# Mutations at a nanobody interface with an Sm-like protein

The target was the probable U6 snRNA-associated Sm-like protein from *Encephalitozoon cuniculi*.

Target sequence: MLDPFCFLKMYLKERVEVKTKSGEAYTGTLEGFDEHINLMLTCSSVEGSEDKVLFLRGENILFVGPRLLL

Starting nanobody (VHH), numbered sequentially along the chain: EVQLVESGGGVVQPGGSLRLSCAASGFTISTADVYWYRQAAGIERELIASISSGGSISYVDSVKGRFTISRDNSENTMYLQMNSLRAEDTGLYYCTAIFKVPISGSRRMYFGYWGQGTLVTVSS

Predicted structure:
Amino acid sequence: MLDPFCFLKMYLKERVEVKTKSGEAYTGTLEGFDEHINLMLTCSSVEGSEDKVLFLRGENILFVGPRLLL
Amino acid sequence: EVQLVESGGGVVQPGGSLRLSCAASGFTISTADVYWYRQAAGIERELIASISSGGSISYVDSVKGRFTISRDNSENTMYLQMNSLRAEDTGLYYCTAIFKVPISGSRRMYFGYWGQGTLVTVSS
Repeated sequence: MLDPFCFLKMYLKERVEVKTKSGEAYTGTLEGFDEHINLMLTCSSVEGSEDKVLFLRGENILFVGPRLLL
Repeated sequence: EVQLVESGGGVVQPGGSLRLSCAASGFTISTADVYWYRQAAGIERELIASISSGGSISYVDSVKGRFTISRDNSENTMYLQMNSLRAEDTGLYYCTAIFKVPISGSRRMYFGYWGQGTLVTVSS
């Protein structure tokens, strides 16, 4: 069985998509994670905005995957 | 390490056929849910076909009867046979794998991995 932290290490500093159990979807760069799979993402917002930092609680996360780069 | 490599794309005339391959390494392909997506220029990625670890197969209506997904476990490879190709099938085709990973207790998470894609061009 694959280890979730092996995936998270591969995703680090990469753009990921995160879906929550309630159906929300977030896209951003994975900046960090902890042992509870809480995630920190930075999201580029539209023009004139600073990058947003998102803290996603691991208990609410259903799916994490890297975005296709092509 | 997990890797998915697509191949088999190319230029083909309408009505033609192509067979795409998705070679997996770092895991046994029959243990994952595996999907084909495509993306035409300027539009969102579209799920087109899937095969579950249990063998259940699904297609989107626009490809039913023309595309066939299959898996060869001895080659650790998934295939997409595309027949009766149309101009609207033009796009970059991706295979993906989604892994269900137990975390703690009854909690599960899904982790995905994507290949880089193979280009299919259908032109007259």

All structures and effects on binding described here were computed, not measured.

## The end of CDR3

The first design carried F111L in CDR3 and ranked far worse than the starting nanobody. The original phenylalanine lay against target P4, F7, L8, Y11 and V64, a hydrophobic patch where a helix meets a strand. With leucine, the model could not place the binder reliably. The smaller side chain probably failed to fill the space occupied by the ring, and F111 was retained.

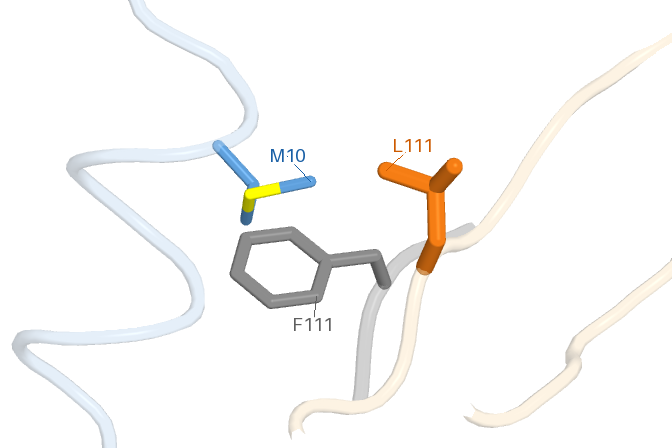
F111L near target M10, with the old binder overlaid on the new pose, the old side chain in gray, the new one in orange and the target residue in blue. In every panel, a dashed line is a polar contact in that particular model; the discussion ignores those that don't recur across predictions.

Y113F, also in CDR3, was predicted to improve binding slightly and became the best design so far. Tyrosine and phenylalanine each only grazed target P66, while binder framework residue L47 gained a contact with target L70. The local contacts did not explain why removing the hydroxyl was favored.

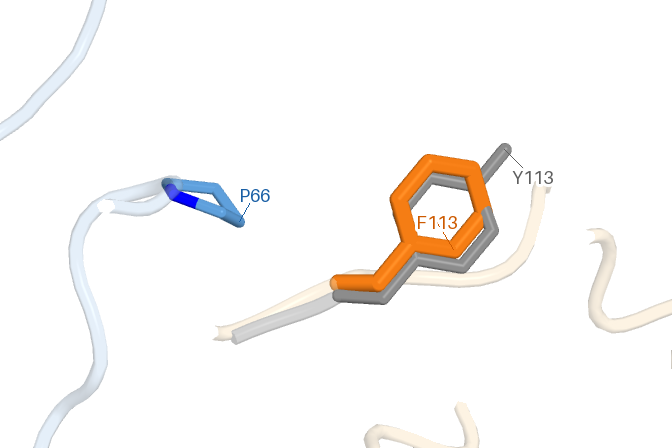
Y113F beside target P66.

## CDR1, CDR3 and the target's N-terminal region

With T31I in CDR1, predicted binding was weaker than for the Y113F design, and the mutation was dropped. Threonine had made no consistent contact with the target, whereas isoleucine reached target L2. Binder R107 also gained a hydrogen bond to the backbone of target H36 and a contact with target G58, while binder L47 lost its contact with target L70. The new hydrophobic contact thus brought no net benefit, for reasons the contacts left unclear.

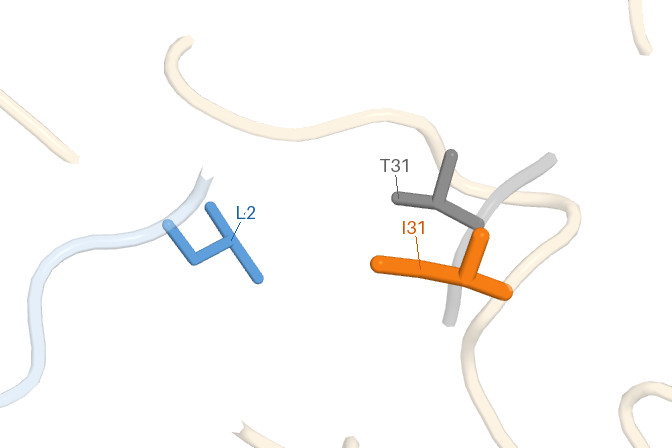
T31I shown with target L2.

The CDR3 mutation F99Y left predicted binding about the same. Phenylalanine had rested on target F7 in the best design so far, and tyrosine touched target L2 as well. Binder Q39, R45 and Y94 gained contacts with target L69 or L70 in the C-terminal tail, while binder L47 and W114 lost contacts with that tail. The added hydroxyl appeared to be tolerated, but it was not carried forward.

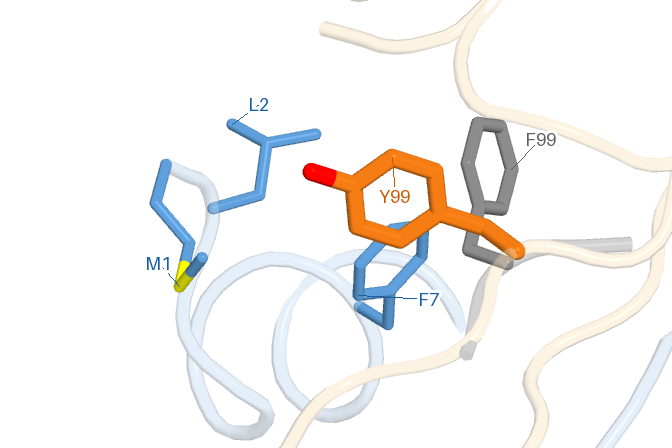
F99Y with target M1, L2 and F7.

G26N, in CDR1, was predicted to be harmless but offered no advantage and was not kept. Glycine had lain at the edge of contact with target L2, and asparagine only brushed target M1. Binder E1 gained contacts with target C6 and M10, and binder F27 with target M1. These may have been offset by losses elsewhere, including the hydrogen bond from binder R107 to the backbone of target G58.

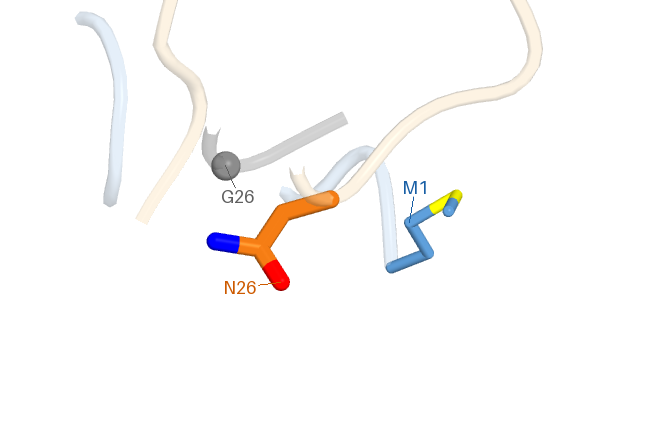
G26N near target M1.

A design with I103F in CDR3 ranked about level with the best design so far. Isoleucine had contacted target P4 and I37, and the larger ring extended this to target F5 and H36. Binder R45 gained hydrogen bonds to the backbone of the target's tail but came close to target R67, another positive charge, and binder V2, L47 and R107 each lost a contact. The broader packing seemed to be balanced by these changes, and I103 stayed.

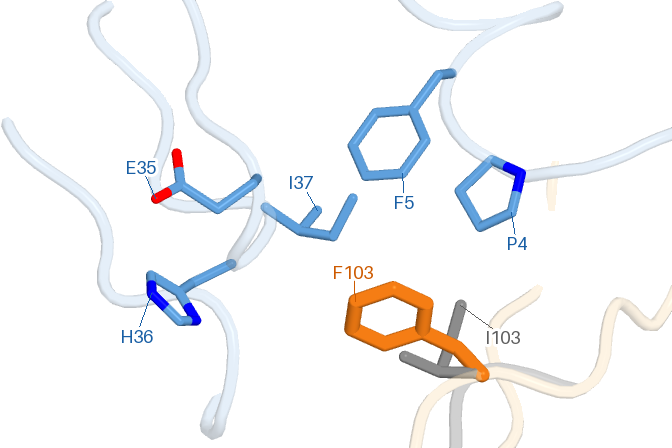
I103F among target P4, F5, E35, H36 and I37.

## CDR3 along the target's strand and helix

G112L, in CDR3, was predicted to impair binding severely and was discarded. The glycine backbone had formed hydrogen bonds with target Y11 and with the backbone of target V64, but the leucine variant had no dependable binding arrangement. Glycine has no side chain and can adopt unusual backbone angles, and either property may have allowed this close approach.

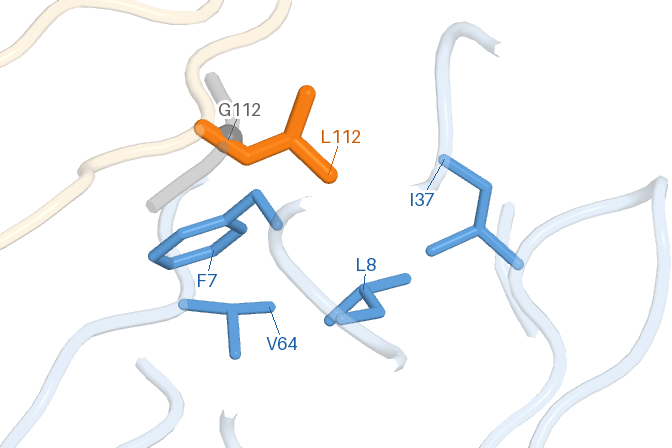
G112L with target F7, L8, I37 and V64, the old binder overlaid on the new pose.

Y110D, in the same stretch of CDR3, made little difference to predicted binding. Aspartate preserved the backbone hydrogen bonds to target L62 and V64 and still touched target F63, although it lost the tyrosine's packing against L62. Binder R107 shifted its hydrogen bond from the backbone of target G58 to that of E59. Position 110 appeared to contribute mainly by pairing with the target strand, which does not require an aromatic ring. Tyrosine was retained.

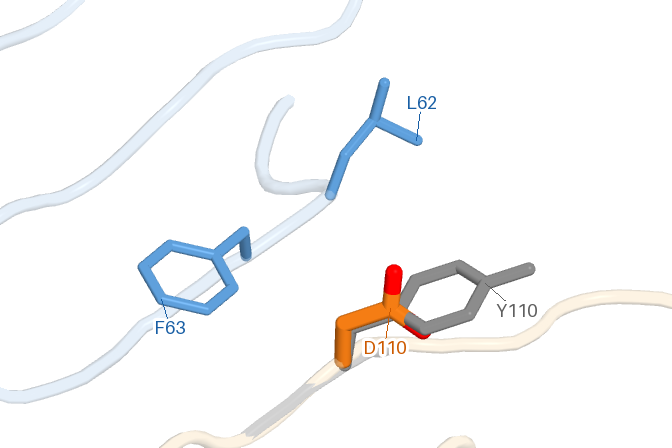
Y110D beside target L62 and F63.

Predicted binding was stronger with F99V in CDR3, which joined Y113F in the best design so far. Valine kept the phenylalanine's contact with target F7 and added target L2, and binder F113 now also lay against F7. Reaching L2 was unlikely to be the whole explanation, because tyrosine had done so without benefit. A compact hydrophobic side chain may instead have left room for neighboring binder residues to settle around target F7.

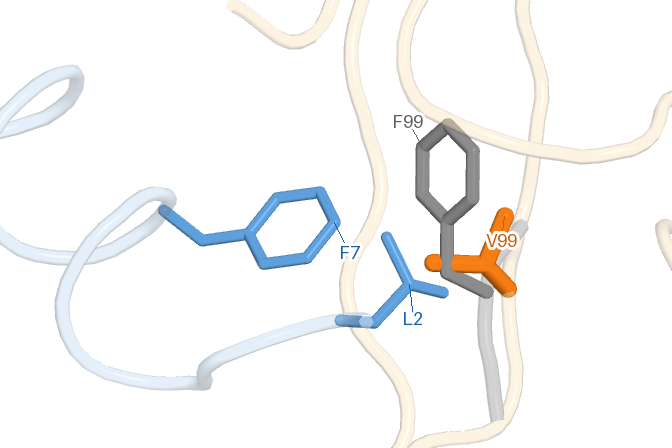
F99V with target L2 and F7.

On this background, the CDR3 mutation F111Y was predicted to be very harmful and was rejected. Phenylalanine had still occupied the patch formed by target P4, F7, L8, Y11 and V64, whereas tyrosine yielded no reliable complex. Burying a hydroxyl takes extra room and usually a hydrogen-bond partner. Together with F111L, the result suggested a site closely matched to the shape and nonpolar character of phenylalanine.

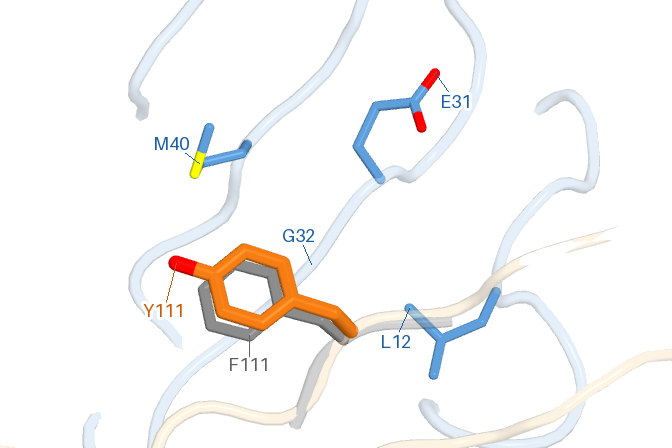
F111Y with target L12, E31, G32 and M40, the old binder overlaid on the new pose.

The design carrying M109N in CDR3 ranked slightly better, and the mutation was kept alongside F99V and Y113F. Methionine had packed against target I37 and I61, while asparagine made only glancing contact with these residues and target L62. Elsewhere, binder Y37 gained packing against target L68 and a hydrogen bond to its backbone, and binder R107 bonded to the backbone of target H36. The methionine packing therefore seemed dispensable, and a shorter residue may have let other parts of the binder sit more favorably.

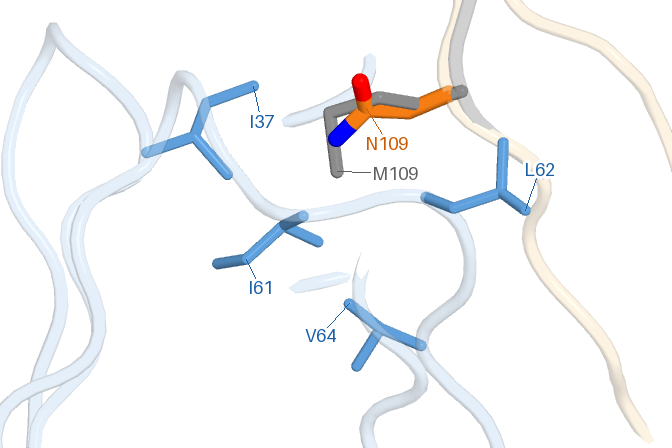
M109N with target I37, I61, L62 and V64.

Y110E, at the adjacent position, was predicted to be neutral and was not adopted. Like tyrosine, glutamate paired with the backbone of target L62 and V64 and lay against target L62 and F63, presumably through its methylene groups. Surrounding contacts shifted, with binder R107 approaching the like-charged target K21 and binder W114 losing target L68. As with aspartate, the intact backbone pairing probably accounted for the tolerance.

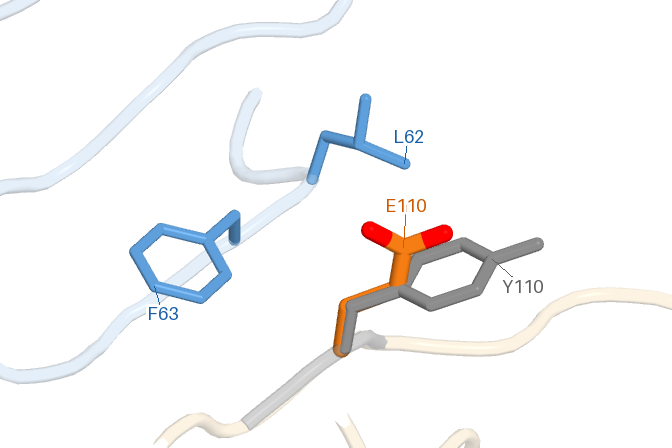
Y110E next to target L62 and F63.

## Binder positions near target L2

G26V, in CDR1, made predicted binding much weaker than in the best design so far and was dropped. Although glycine had scarcely touched target L2, the model found no convincing placement for the valine variant. Losing so marginal a contact could hardly explain this. An effect on loop shape was more plausible, since glycine and the tolerated asparagine both adopt backbone conformations that are unfavorable for β-branched valine.

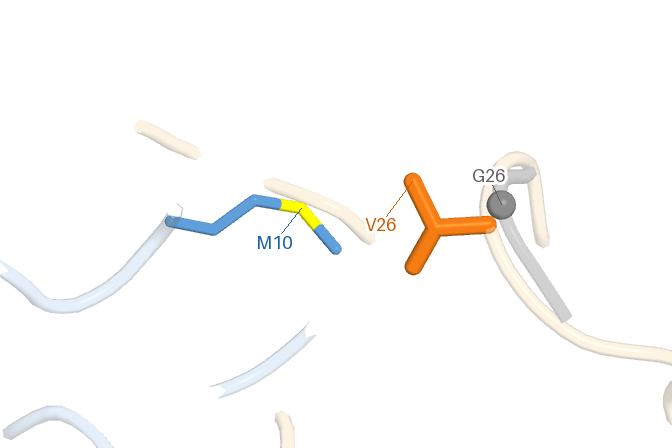
G26V near target M10, with the old binder overlaid on the new pose.

With V99Y in CDR3, the nanobody was far less likely to bind, by the model, so valine stayed. Tyrosine contacted target L2 and F7 just as valine had, but binder F27 and V101 lost their contacts with L2, and binder I103 lost target P4. Gains that included a salt bridge between binder E44 and target R67 did not compensate. The bulky ring probably disturbed the packing of its neighbors. This was compatible with the neutral F99Y result, in which tyrosine had replaced another large ring.

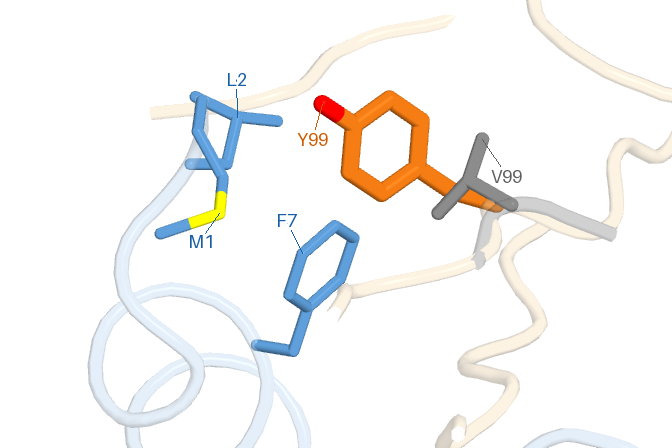
V99Y with target M1, L2 and F7.

A design with G26F in CDR1 ranked worse, and glycine was retained. Phenylalanine, like glycine, made only marginal contact with target L2, so the ring added little packing. Binder E44, I98 and W114 gained contacts with the target's tail, which did not explain the decline. The result fitted the inference that position 26 mattered through the conformation of CDR1.

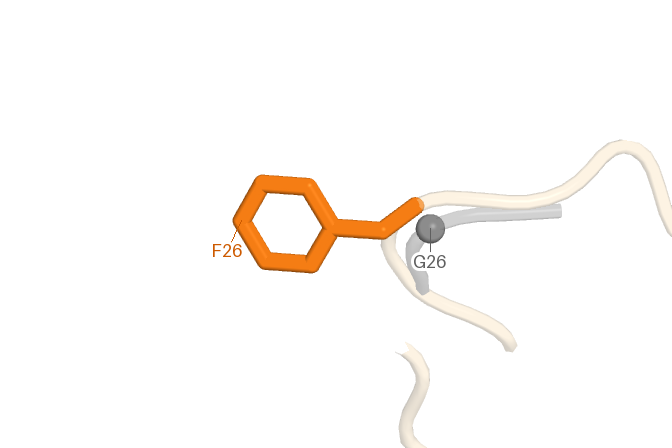
G26F, with no target residue close enough to be drawn.

## The strand-pairing segment of CDR3

N109P was predicted to be slightly helpful and was incorporated into the best design so far. Asparagine had lightly touched target I37, I61 and L62, and proline grazed only I61 and L62. Binder R107 gained a contact with target E59. Because proline added no direct packing, its restricted backbone may have helped position the adjoining segment along the target strand.

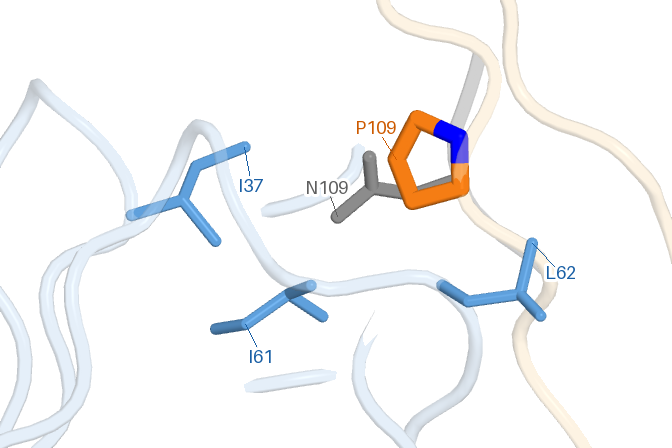
N109P with target I37, I61 and L62.

Y110E, now tested next to P109, left the ranking essentially unchanged and was not kept. The backbone hydrogen bonds to target L62 and V64 persisted, as did contact with target F63, while packing against L62 was lost. Binder Y37 and V101 gained contacts, and binder F27 and R107 lost others. The outcome again suggested that the main chain mattered more than the side chain at position 110.

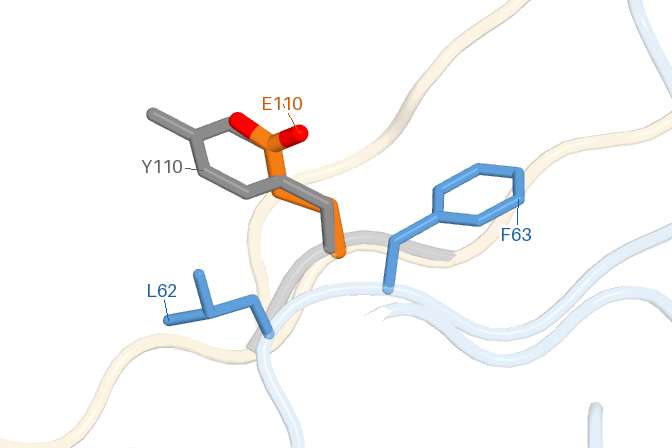
Y110E shown with target L62 and F63.

## The interface as a whole

The best design overall carried F99V, M109P (reached through M109N) and Y113F. It ranked far better than the starting nanobody, and its interface was predicted with moderate confidence.

Final sequence: EVQLVESGGGVVQPGGSLRLSCAASGFTISTADVYWYRQAAGIERELIASISSGGSISYVDSVKGRFTISRDNSENTMYLQMNSLRAEDTGLYYCTAIVKVPISGSRRPYFGFWGQGTLVTVSS

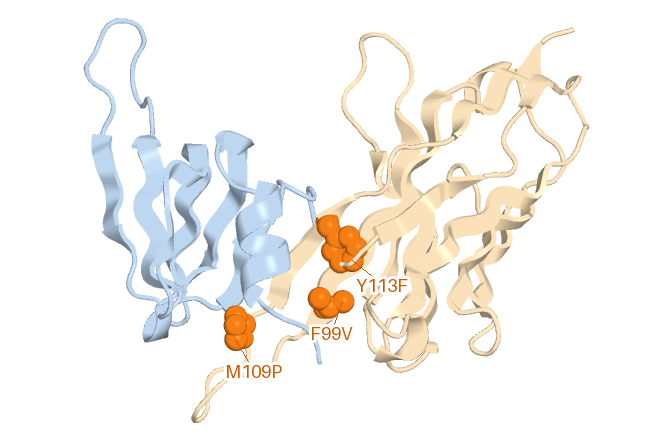
The whole final complex, with the target in pale blue, the binder in pale orange and the side chains that differ from the start as orange spheres.

The predictions favored a binder whose CDR3 paired with the target strand at L62 and V64 while covering the hydrophobic face of the neighboring helix. Binder positions 110 to 112 appeared to form the core. Position 110 supplied backbone hydrogen bonds and accepted tyrosine, aspartate or glutamate. Position 111 favored phenylalanine against target P4, F7, L8, Y11 and V64, and position 112 favored glycine.

Around this core, the model preferred a compact valine at binder position 99, facing target L2 and F7, with slight preferences for phenylalanine at 113 and proline at 109. Binder position 103 accepted either isoleucine or phenylalanine near target P4. Binder framework residues Y37, R45 and W114 contacted the target's C-terminal tail, although their importance was not tested by mutation.

The predictions argued against leucine or tyrosine at binder position 111, leucine at 112 and an aromatic ring in place of valine at 99. In CDR1, they favored keeping threonine at 31 and glycine or asparagine at 26, and avoiding the hydrophobic replacements tried there, even when one added a contact with the target.